Nanobody substitutions against a Bathyarchaeota DUF3227 protein

The surface this nanobody covers is a helical face of a DUF3227 domain-containing protein from a Candidatus Bathyarchaeota archaeon. It is made mostly of small and aliphatic side chains, with arginines at its margins. Every structure and outcome described here comes from computation, and no affinity has been measured.

Target sequence: MLSENSHFVIEKLREIYESILYSSIGESAGRAVLLLLRRNLKRDPFIVLWEDPIAFHKALEKVLGVGARVLVRLLVNVLTESGLTINSDYFLELINRGAVEEIRSYLMKIADSHGKK

Starting nanobody: QVQLVETGGGLVQAGGSLRLSCAASGRTDNSVFMAWFRQAPGTEREFVALIAPGGDTYYADSVKGRFVISRDNDKNMAYLQMNSLKSEDTAIYYCGAWGVVYDSVTGTDGFQQYWGQGTQVTVSS

Structure prediction before any mutation:
């Protein structure tokens, strides 16, 4: 289920996503979106993001509609700042293909780069 | 460009009801969620309610069970049914809308926030 390493990664992903969301749509609207995600997923959204990123993205589409792709682009920007060369179309393709292991690899790189100091 | 116009504010006695309307005009095919905020004198703007494009709703604790947000996606309208009004509900109520905007200059999508001018709700005891 969850390991101690998974808890660290999930906490970092939470911090990053909350920061991106709040700066993009405002803190109050961002909190509402996160609670709607929790309601749709019936679990902590960031545990789901790590365990089943496909389900997370489907829930994000239900809550944000066309806005879900904007958040994918913002996540990809974090990867680019970490030195990875990936674009949002490729990341969306990983989601559409169900490439969970590759998605998780990128999520871990995001968490590691922002977990350092 | 999106413009928002609120209507339906006014003076109402405590325990009464009002229904606010928010009409969105202009570019509306990329709408995400709509929300209501309010601001009383000497305070910061406070979140009231949000409705997602799929119909899911979320409320501030102070209004749960009394207020109902709804929307008509075909008409780009949002509504706030306010019941069991209290004096602490007195405020200017603002409609907000969020949309996805493609900036052809930068080649990227982003969120754009739009706000109405507000409508006054005054609850007398």

Residues are numbered sequentially along each chain, without an antibody numbering scheme. The binder's CDR1 and CDR2 lie against the target's Ile25 to Asn40 stretch and against Val63 and Leu64. CDR3 reaches Ser24, Ile25, Ala29 and the stretch from Val66 to Arg73, while framework residues Phe37 and Phe47 cover the target's Ser28. Each mutant is compared with the template, the best design so far, which is initially the starting nanobody.

A52R+P53I+F111Y is predicted to bind much more weakly. In the template, CDR2 residues Ala52 and Pro53 rest on the target's Val63 and Leu64, and Phe111 of CDR3 sits among the target's Ser24, Ile25, Gly67, Val70 and Leu71. The mutant cannot be placed reliably, so its contacts are unknown. A long cation and an added hydroxyl may suit these largely nonpolar sites poorly.

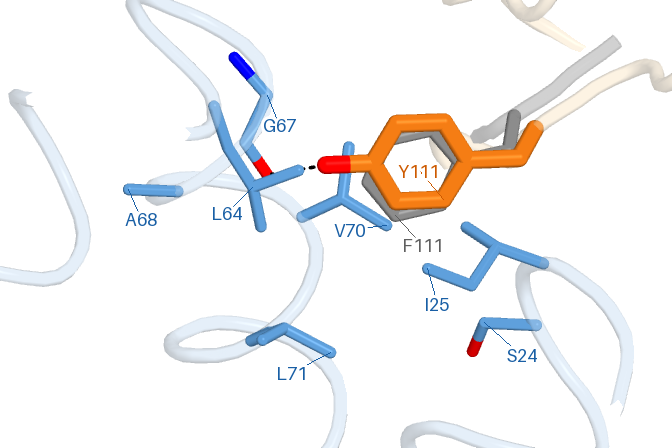
F111Y is shown with target residues including Ile25, Val70 and Leu71, with the old side chain gray, the new one orange and the target's residues blue. Dashes in these pictures mark polar contacts in a single prediction; some don't hold up in repeat predictions, and the text doesn't count them.

F111W is expected to reduce affinity. The tryptophan keeps most of the phenylalanine's neighbors, but it loses the target's Leu71 and meets Leu64 instead. Since this substitution is made alone, it suggests that the site favors the shape of a phenyl ring over a larger aromatic surface.

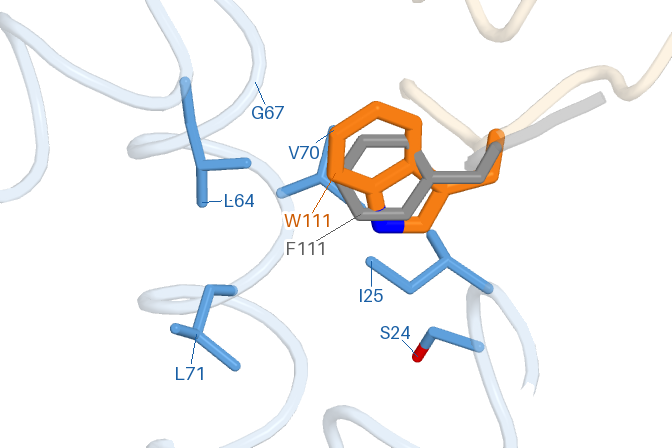
F111W is shown with the target's Ser24, Ile25, Leu64, Gly67, Val70 and Leu71.

F33S+P53Y+G54N is predicted to bind more weakly. Phe33 of CDR1 covers the target's Ile25, Ala29 and Leu64, whereas serine makes no lasting contact. In CDR2, Tyr53 and Asn54 form backbone hydrogen bonds with the target's Val63 and Lys62, respectively, and the binder's Thr108 reaches the target's Arg73. These gains plausibly fail to repay the lost hydrophobic cover.

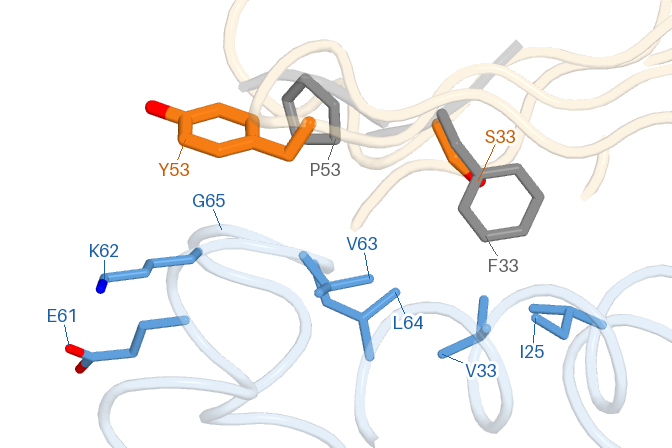
P53Y and F33S are shown with target residues including Ile25, Val63, Leu64 and Gly65.

S31I+L50Y+F111K is expected to reduce affinity sharply, and no dependable complex emerges. The template's Ser31 only grazes the target's Val66, while Leu50 of CDR2 lies on the target's Ala29. Tyrosine may crowd that close contact, and lysine at binder position 111 would bring a charge into a nonpolar site.

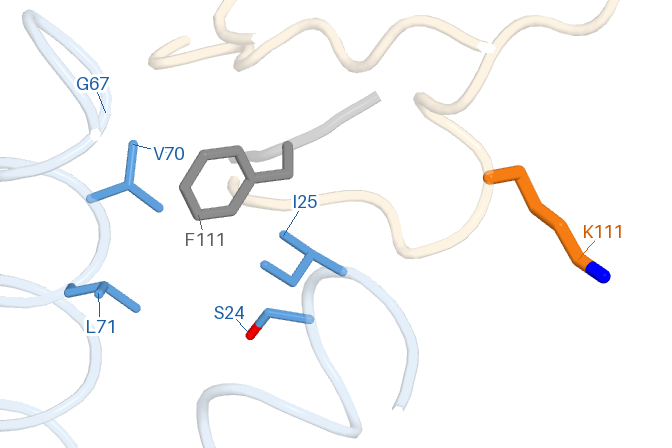
F111K, laid onto the earlier design's pose, is shown with the target's Ser24, Ile25, Gly67, Val70 and Leu71.

L50H+A52W+Q113M is predicted to bind far more weakly. Trp52 trades alanine's contact with the target's Val63 for a broad patch including Ala32, Val33 and Leu36, and His50 meets the target's Ser28 as well as Ala29. Met113 gives up glutamine's faint contacts. Meanwhile, the binder's Phe33 loses Ile25 and Leu64, and its Phe37 loses Ser28, as though the bulkier CDR2 displaces its neighbors from the target.

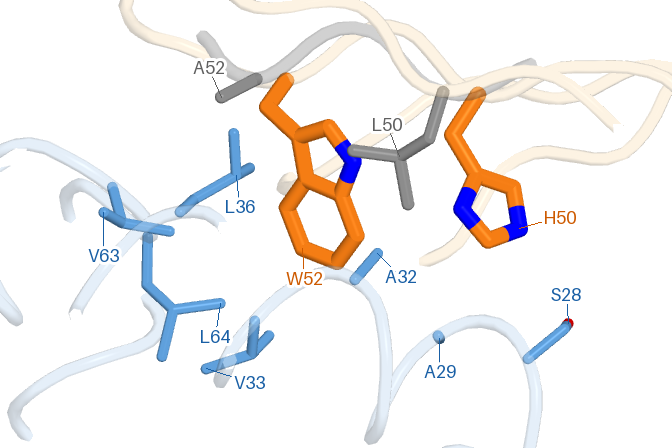
A52W and L50H are shown with target residues including Ser28, Ala29, Val33 and Leu36.

G110V leaves predicted affinity about the same. Glycine and valine at this CDR3 position both just brush the target's Val70. The binder's Phe47 picks up the target's Ala32, without evident benefit, and the template is unchanged.

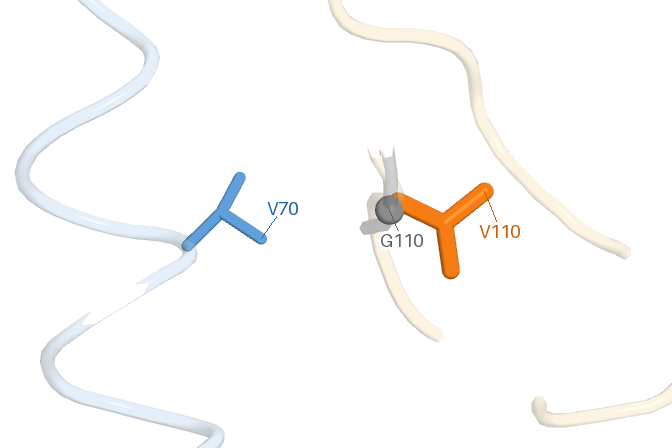
G110V is shown with the target's Val70.

T108Y is expected to make little difference to affinity. Neither threonine nor tyrosine at this CDR3 position stays in touch with the target, so the ring apparently has nothing to bury.

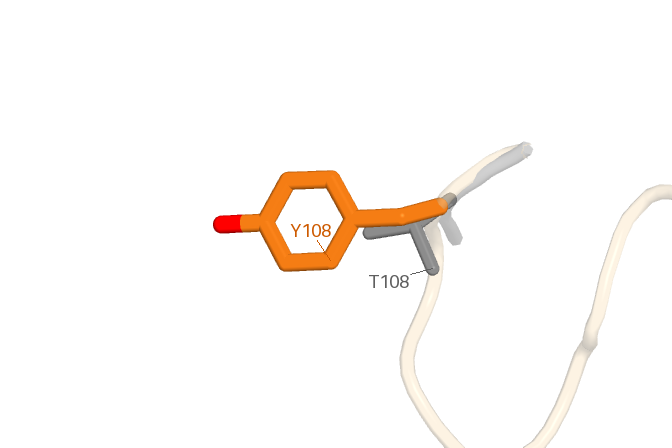
T108Y is shown with no target residue close enough to be drawn.

With V32N+D109W+F111M, the nanobody is predicted to bind much more weakly. In CDR1, Asn32 gives up valine's contact with the target's Leu64 and only skims Val66. In CDR3, Trp109 leans on the target's Arg73 but cannot replace aspartate's salt bridges to Arg69 and Arg73, and Met111 misses the target's Ile25 and Leu71. Each substitution removes something, so the cost cannot be apportioned.

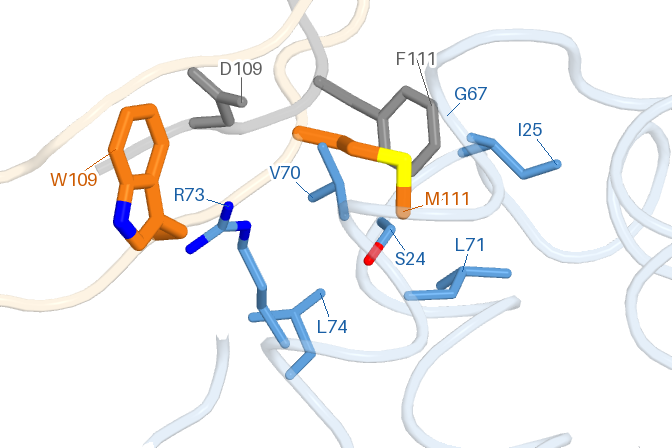
F111M and D109W are shown with target residues including Ile25, Val70, Leu71 and Arg73.

T57D+W98I+F111N is expected to reduce affinity greatly, and its binding geometry is uncertain. The template's Thr57 makes a backbone hydrogen bond to the target's Arg39. Trp98 of CDR3 covers the target's Ile25 and Ala29 and hydrogen bonds to the Ile25 backbone, which an isoleucine side chain cannot do. Removing both Trp98 and Phe111 probably strips much of the cover from Ile25.

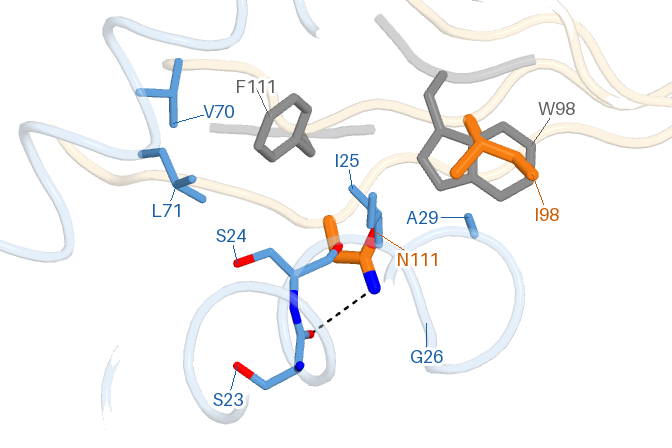
F111N and W98I are shown with target residues including Ser24, Ile25, Ala29 and Val70.

V32I+V100I+Q113R is predicted to bind about as tightly as the template. Ile32 stays on the target's Leu64, Ile100 of CDR3 adds the target's Gly67 to Val66 and Val70, and Arg113 remains peripheral. The binder's Phe33 exchanges the target's Ala29 for Val33. Both valine sites seem to accept an extra carbon, but the mutant is not carried forward.

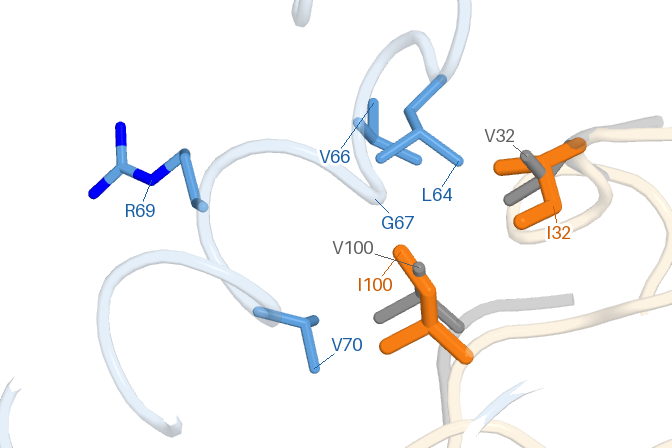
V100I and V32I are shown with target residues including Leu64, Val66, Gly67 and Val70.

For G54A+D56L+V100Y, much weaker binding is predicted. Ala54 settles against the target's Lys62, and Leu56 keeps the target's Leu36 but lacks aspartate's hydrogen bond to Asn40. Tyr100 touches the same residues as isoleucine did, yet the binder's Phe111 now leaves Leu71 for Leu64. The tyrosine may be nudging Phe111 out of place, although its effect is not isolated.

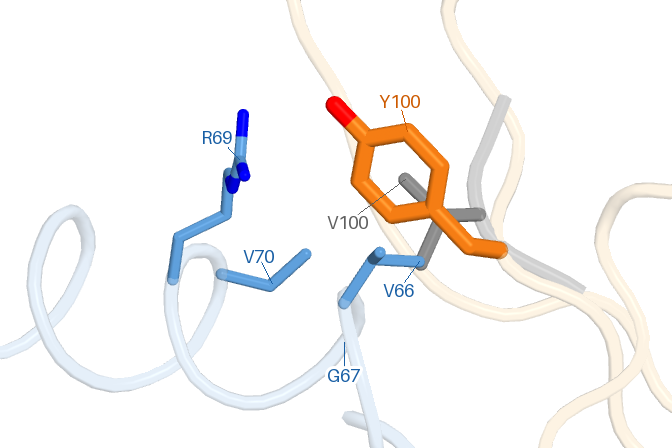
V100Y is shown with the target's Val66, Gly67, Arg69 and Val70.

F33L+A52N+G110V is predicted to bind more tightly and becomes the template. Leu33 keeps the target's Leu64 and exchanges Ile25 and Ala29 for Val33. Asn52 reaches the target's Leu36 and hydrogen bonds to the backbone of Val63, where alanine offers only nonpolar contact. Val110 remains marginal, and since G110V alone changed little, the other two substitutions are the likelier source of the gain.

Elsewhere in this mutant, the binder's Thr108 gains a hydrogen bond to the target's Arg73. Asp109 loses its salt bridge to that arginine, Asp56 loses its bond to Asn40, and Tyr58 loses touch with Leu36, so these interactions appear dispensable.

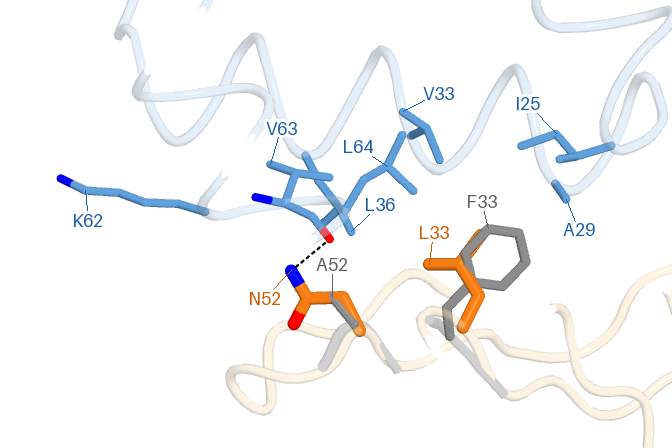
F33L and A52N are shown with target residues including Val33, Leu36, Val63 and Leu64.

Against the new template, T57S+T108K+F111L is expected to reduce affinity. Ser57 preserves the backbone hydrogen bond to the target's Arg39. Lys108, however, replaces the hydrogen bond to Arg73 with a nearby like charge, and Leu111 retains only Val70 of the target residues around phenylalanine. Repulsion and an underfilled site could both contribute.

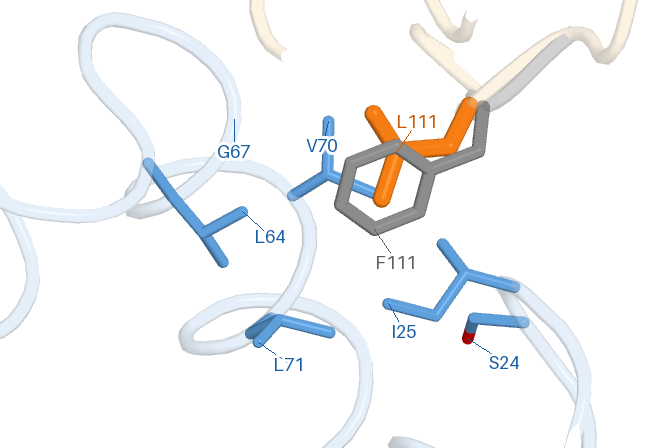
F111L is shown with target residues including Ser24, Ile25, Val70 and Leu71.

T108Y, made on this template, leaves predicted affinity essentially unchanged. Tyrosine lies against the target's Arg73 without threonine's hydrogen bond. Either that bond is worth little or the ring's contact makes up for it, and Thr108 stays.

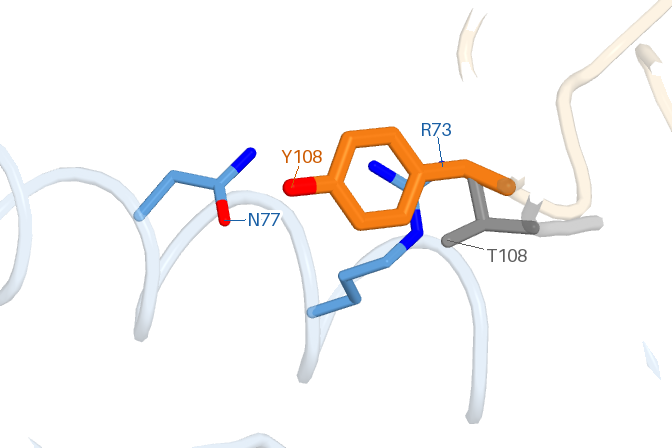
T108Y is shown with the target's Arg73 and Asn77.

Y58V is expected to enhance affinity and joins the template. Tyr58 of CDR2 touches the target's Ala32 and Leu35, and valine keeps both while also reaching Leu36. With no other substitution involved, the gain belongs to this position. A compact, branched side chain probably fits this aliphatic stretch of helix more closely than a long ring does.

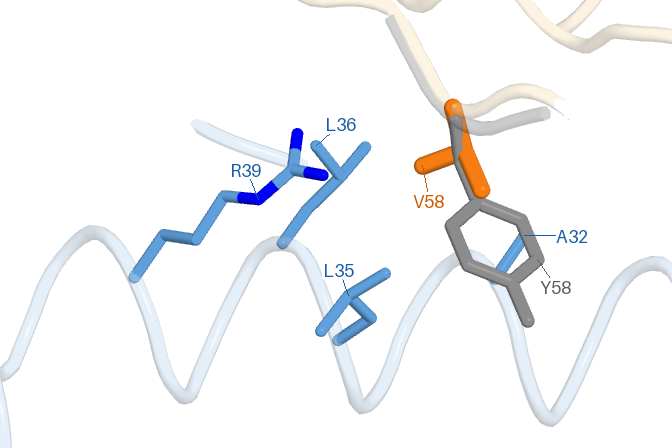
Y58V is shown with the target's Ala32, Leu35, Leu36 and Arg39.

L50P+T108I+V110A is predicted to bind far more weakly. The template's Leu50 covers the target's Ala29 and Ala32, while proline meets Ala32 and Leu36. The binder's Leu33 loses the target's Val33 and Leu64, and framework Phe47 moves from Ser28 to Ala32 and Leu35. Ile108 and Ala110 change little locally, which points tentatively to proline as the cause of the rearrangement.

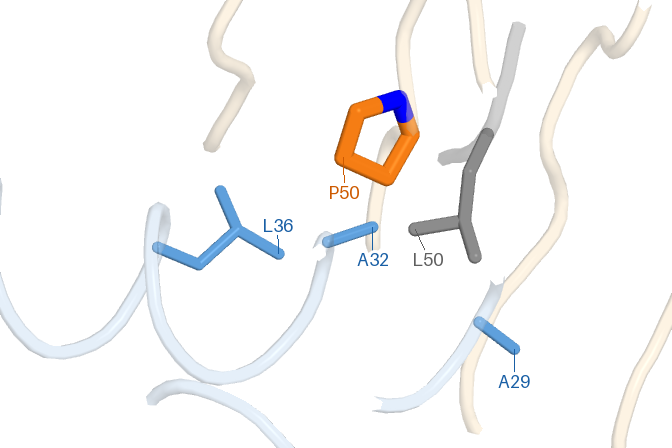
L50P is shown with the target's Ala29, Ala32 and Leu36.

L33Y+L50Q+V110I is expected to reduce affinity substantially. Tyr33 reaches the target's Ala29 but leaves Val33 and Leu64, Gln50 makes only glancing contacts, and Ile110 stays at the edge. The binder's Trp98 also loses its hydrogen bond to the target's Ile25. Adding polar groups at binder positions 33 and 50 seems to loosen the hydrophobic center.

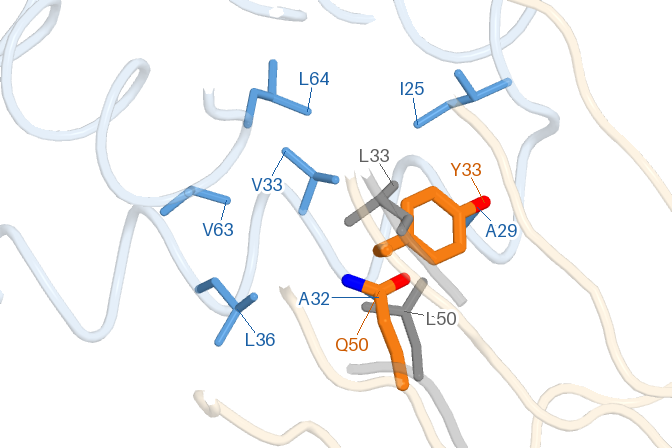
L33Y and L50Q are shown with target residues including Ala29, Ala32, Val33 and Leu64.

L50G+N52P+P53L is predicted to bind much more weakly. Gly50 and Leu53 make no persistent contact with the target. Pro52 touches the target's Leu36 and Val63 but cannot donate asparagine's hydrogen bond. As in the mutant containing L50P, the binder's Leu33 loses Val33 and Leu64 and its Phe47 leaves Ser28, suggesting that Leu50 helps hold its neighbors in position.

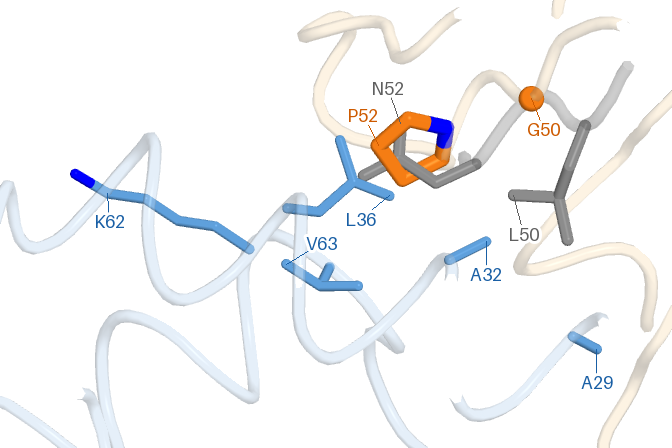
N52P and L50G are shown with target residues including Ala29, Ala32, Leu36 and Val63.

The best design overall carries F33L+A52N+Y58V+G110V. It is predicted to bind much more tightly than the starting nanobody, and its interface is modelled with confidence.

Final nanobody: QVQLVETGGGLVQAGGSLRLSCAASGRTDNSVLMAWFRQAPGTEREFVALINPGGDTVYADSVKGRFVISRDNDKNMAYLQMNSLKSEDTAIYYCGAWGVVYDSVTGTDVFQQYWGQGTQVTVSS

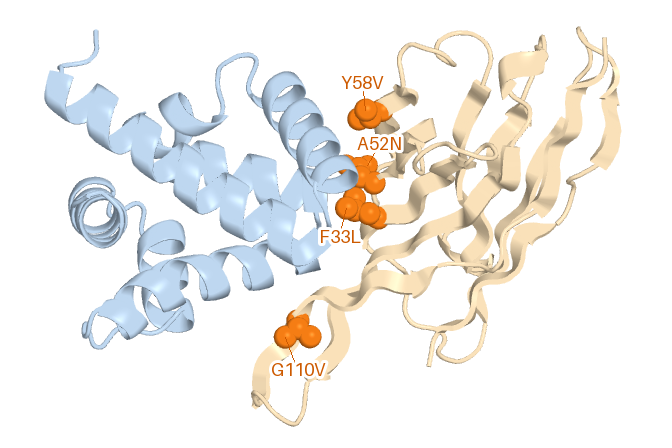
The whole final complex is shown with the target pale blue, the binder pale orange and the side chains that differ from the start as orange spheres.

For this target, the predictions favor closely fitted hydrophobic side chains supported by hydrogen bonds to the target's backbone. In CDR3, they favor Phe111 among the target's Ser24, Ile25, Gly67, Val70 and Leu71, with Trp98 covering Ile25 and bonding to its backbone. Binder positions 32 and 100 suit valine or isoleucine. Across the other loops, the favored set is Leu33 against the target's Val33 and Leu64, Leu50 over Ala29 and Ala32, Asn52 bonded to the Val63 backbone, and Val58 against Ala32, Leu35 and Leu36. Framework Phe37 and Phe47 cover the target's Ser28, and binder residue 57 bonds to Arg39 through its backbone.

The predictions disfavor replacing Phe111 or Leu50, putting a bulky residue at binder position 52 or 100, and placing a positive charge beside the target's Arg73. Of these warnings, only the one against tryptophan at position 111 rests on a lone substitution; the others are inferred from combined mutants. Binder positions 108 and 110 tolerate the larger uncharged residues tested there alone, with no predicted gain. On this surface, fit appears to matter more than side-chain size.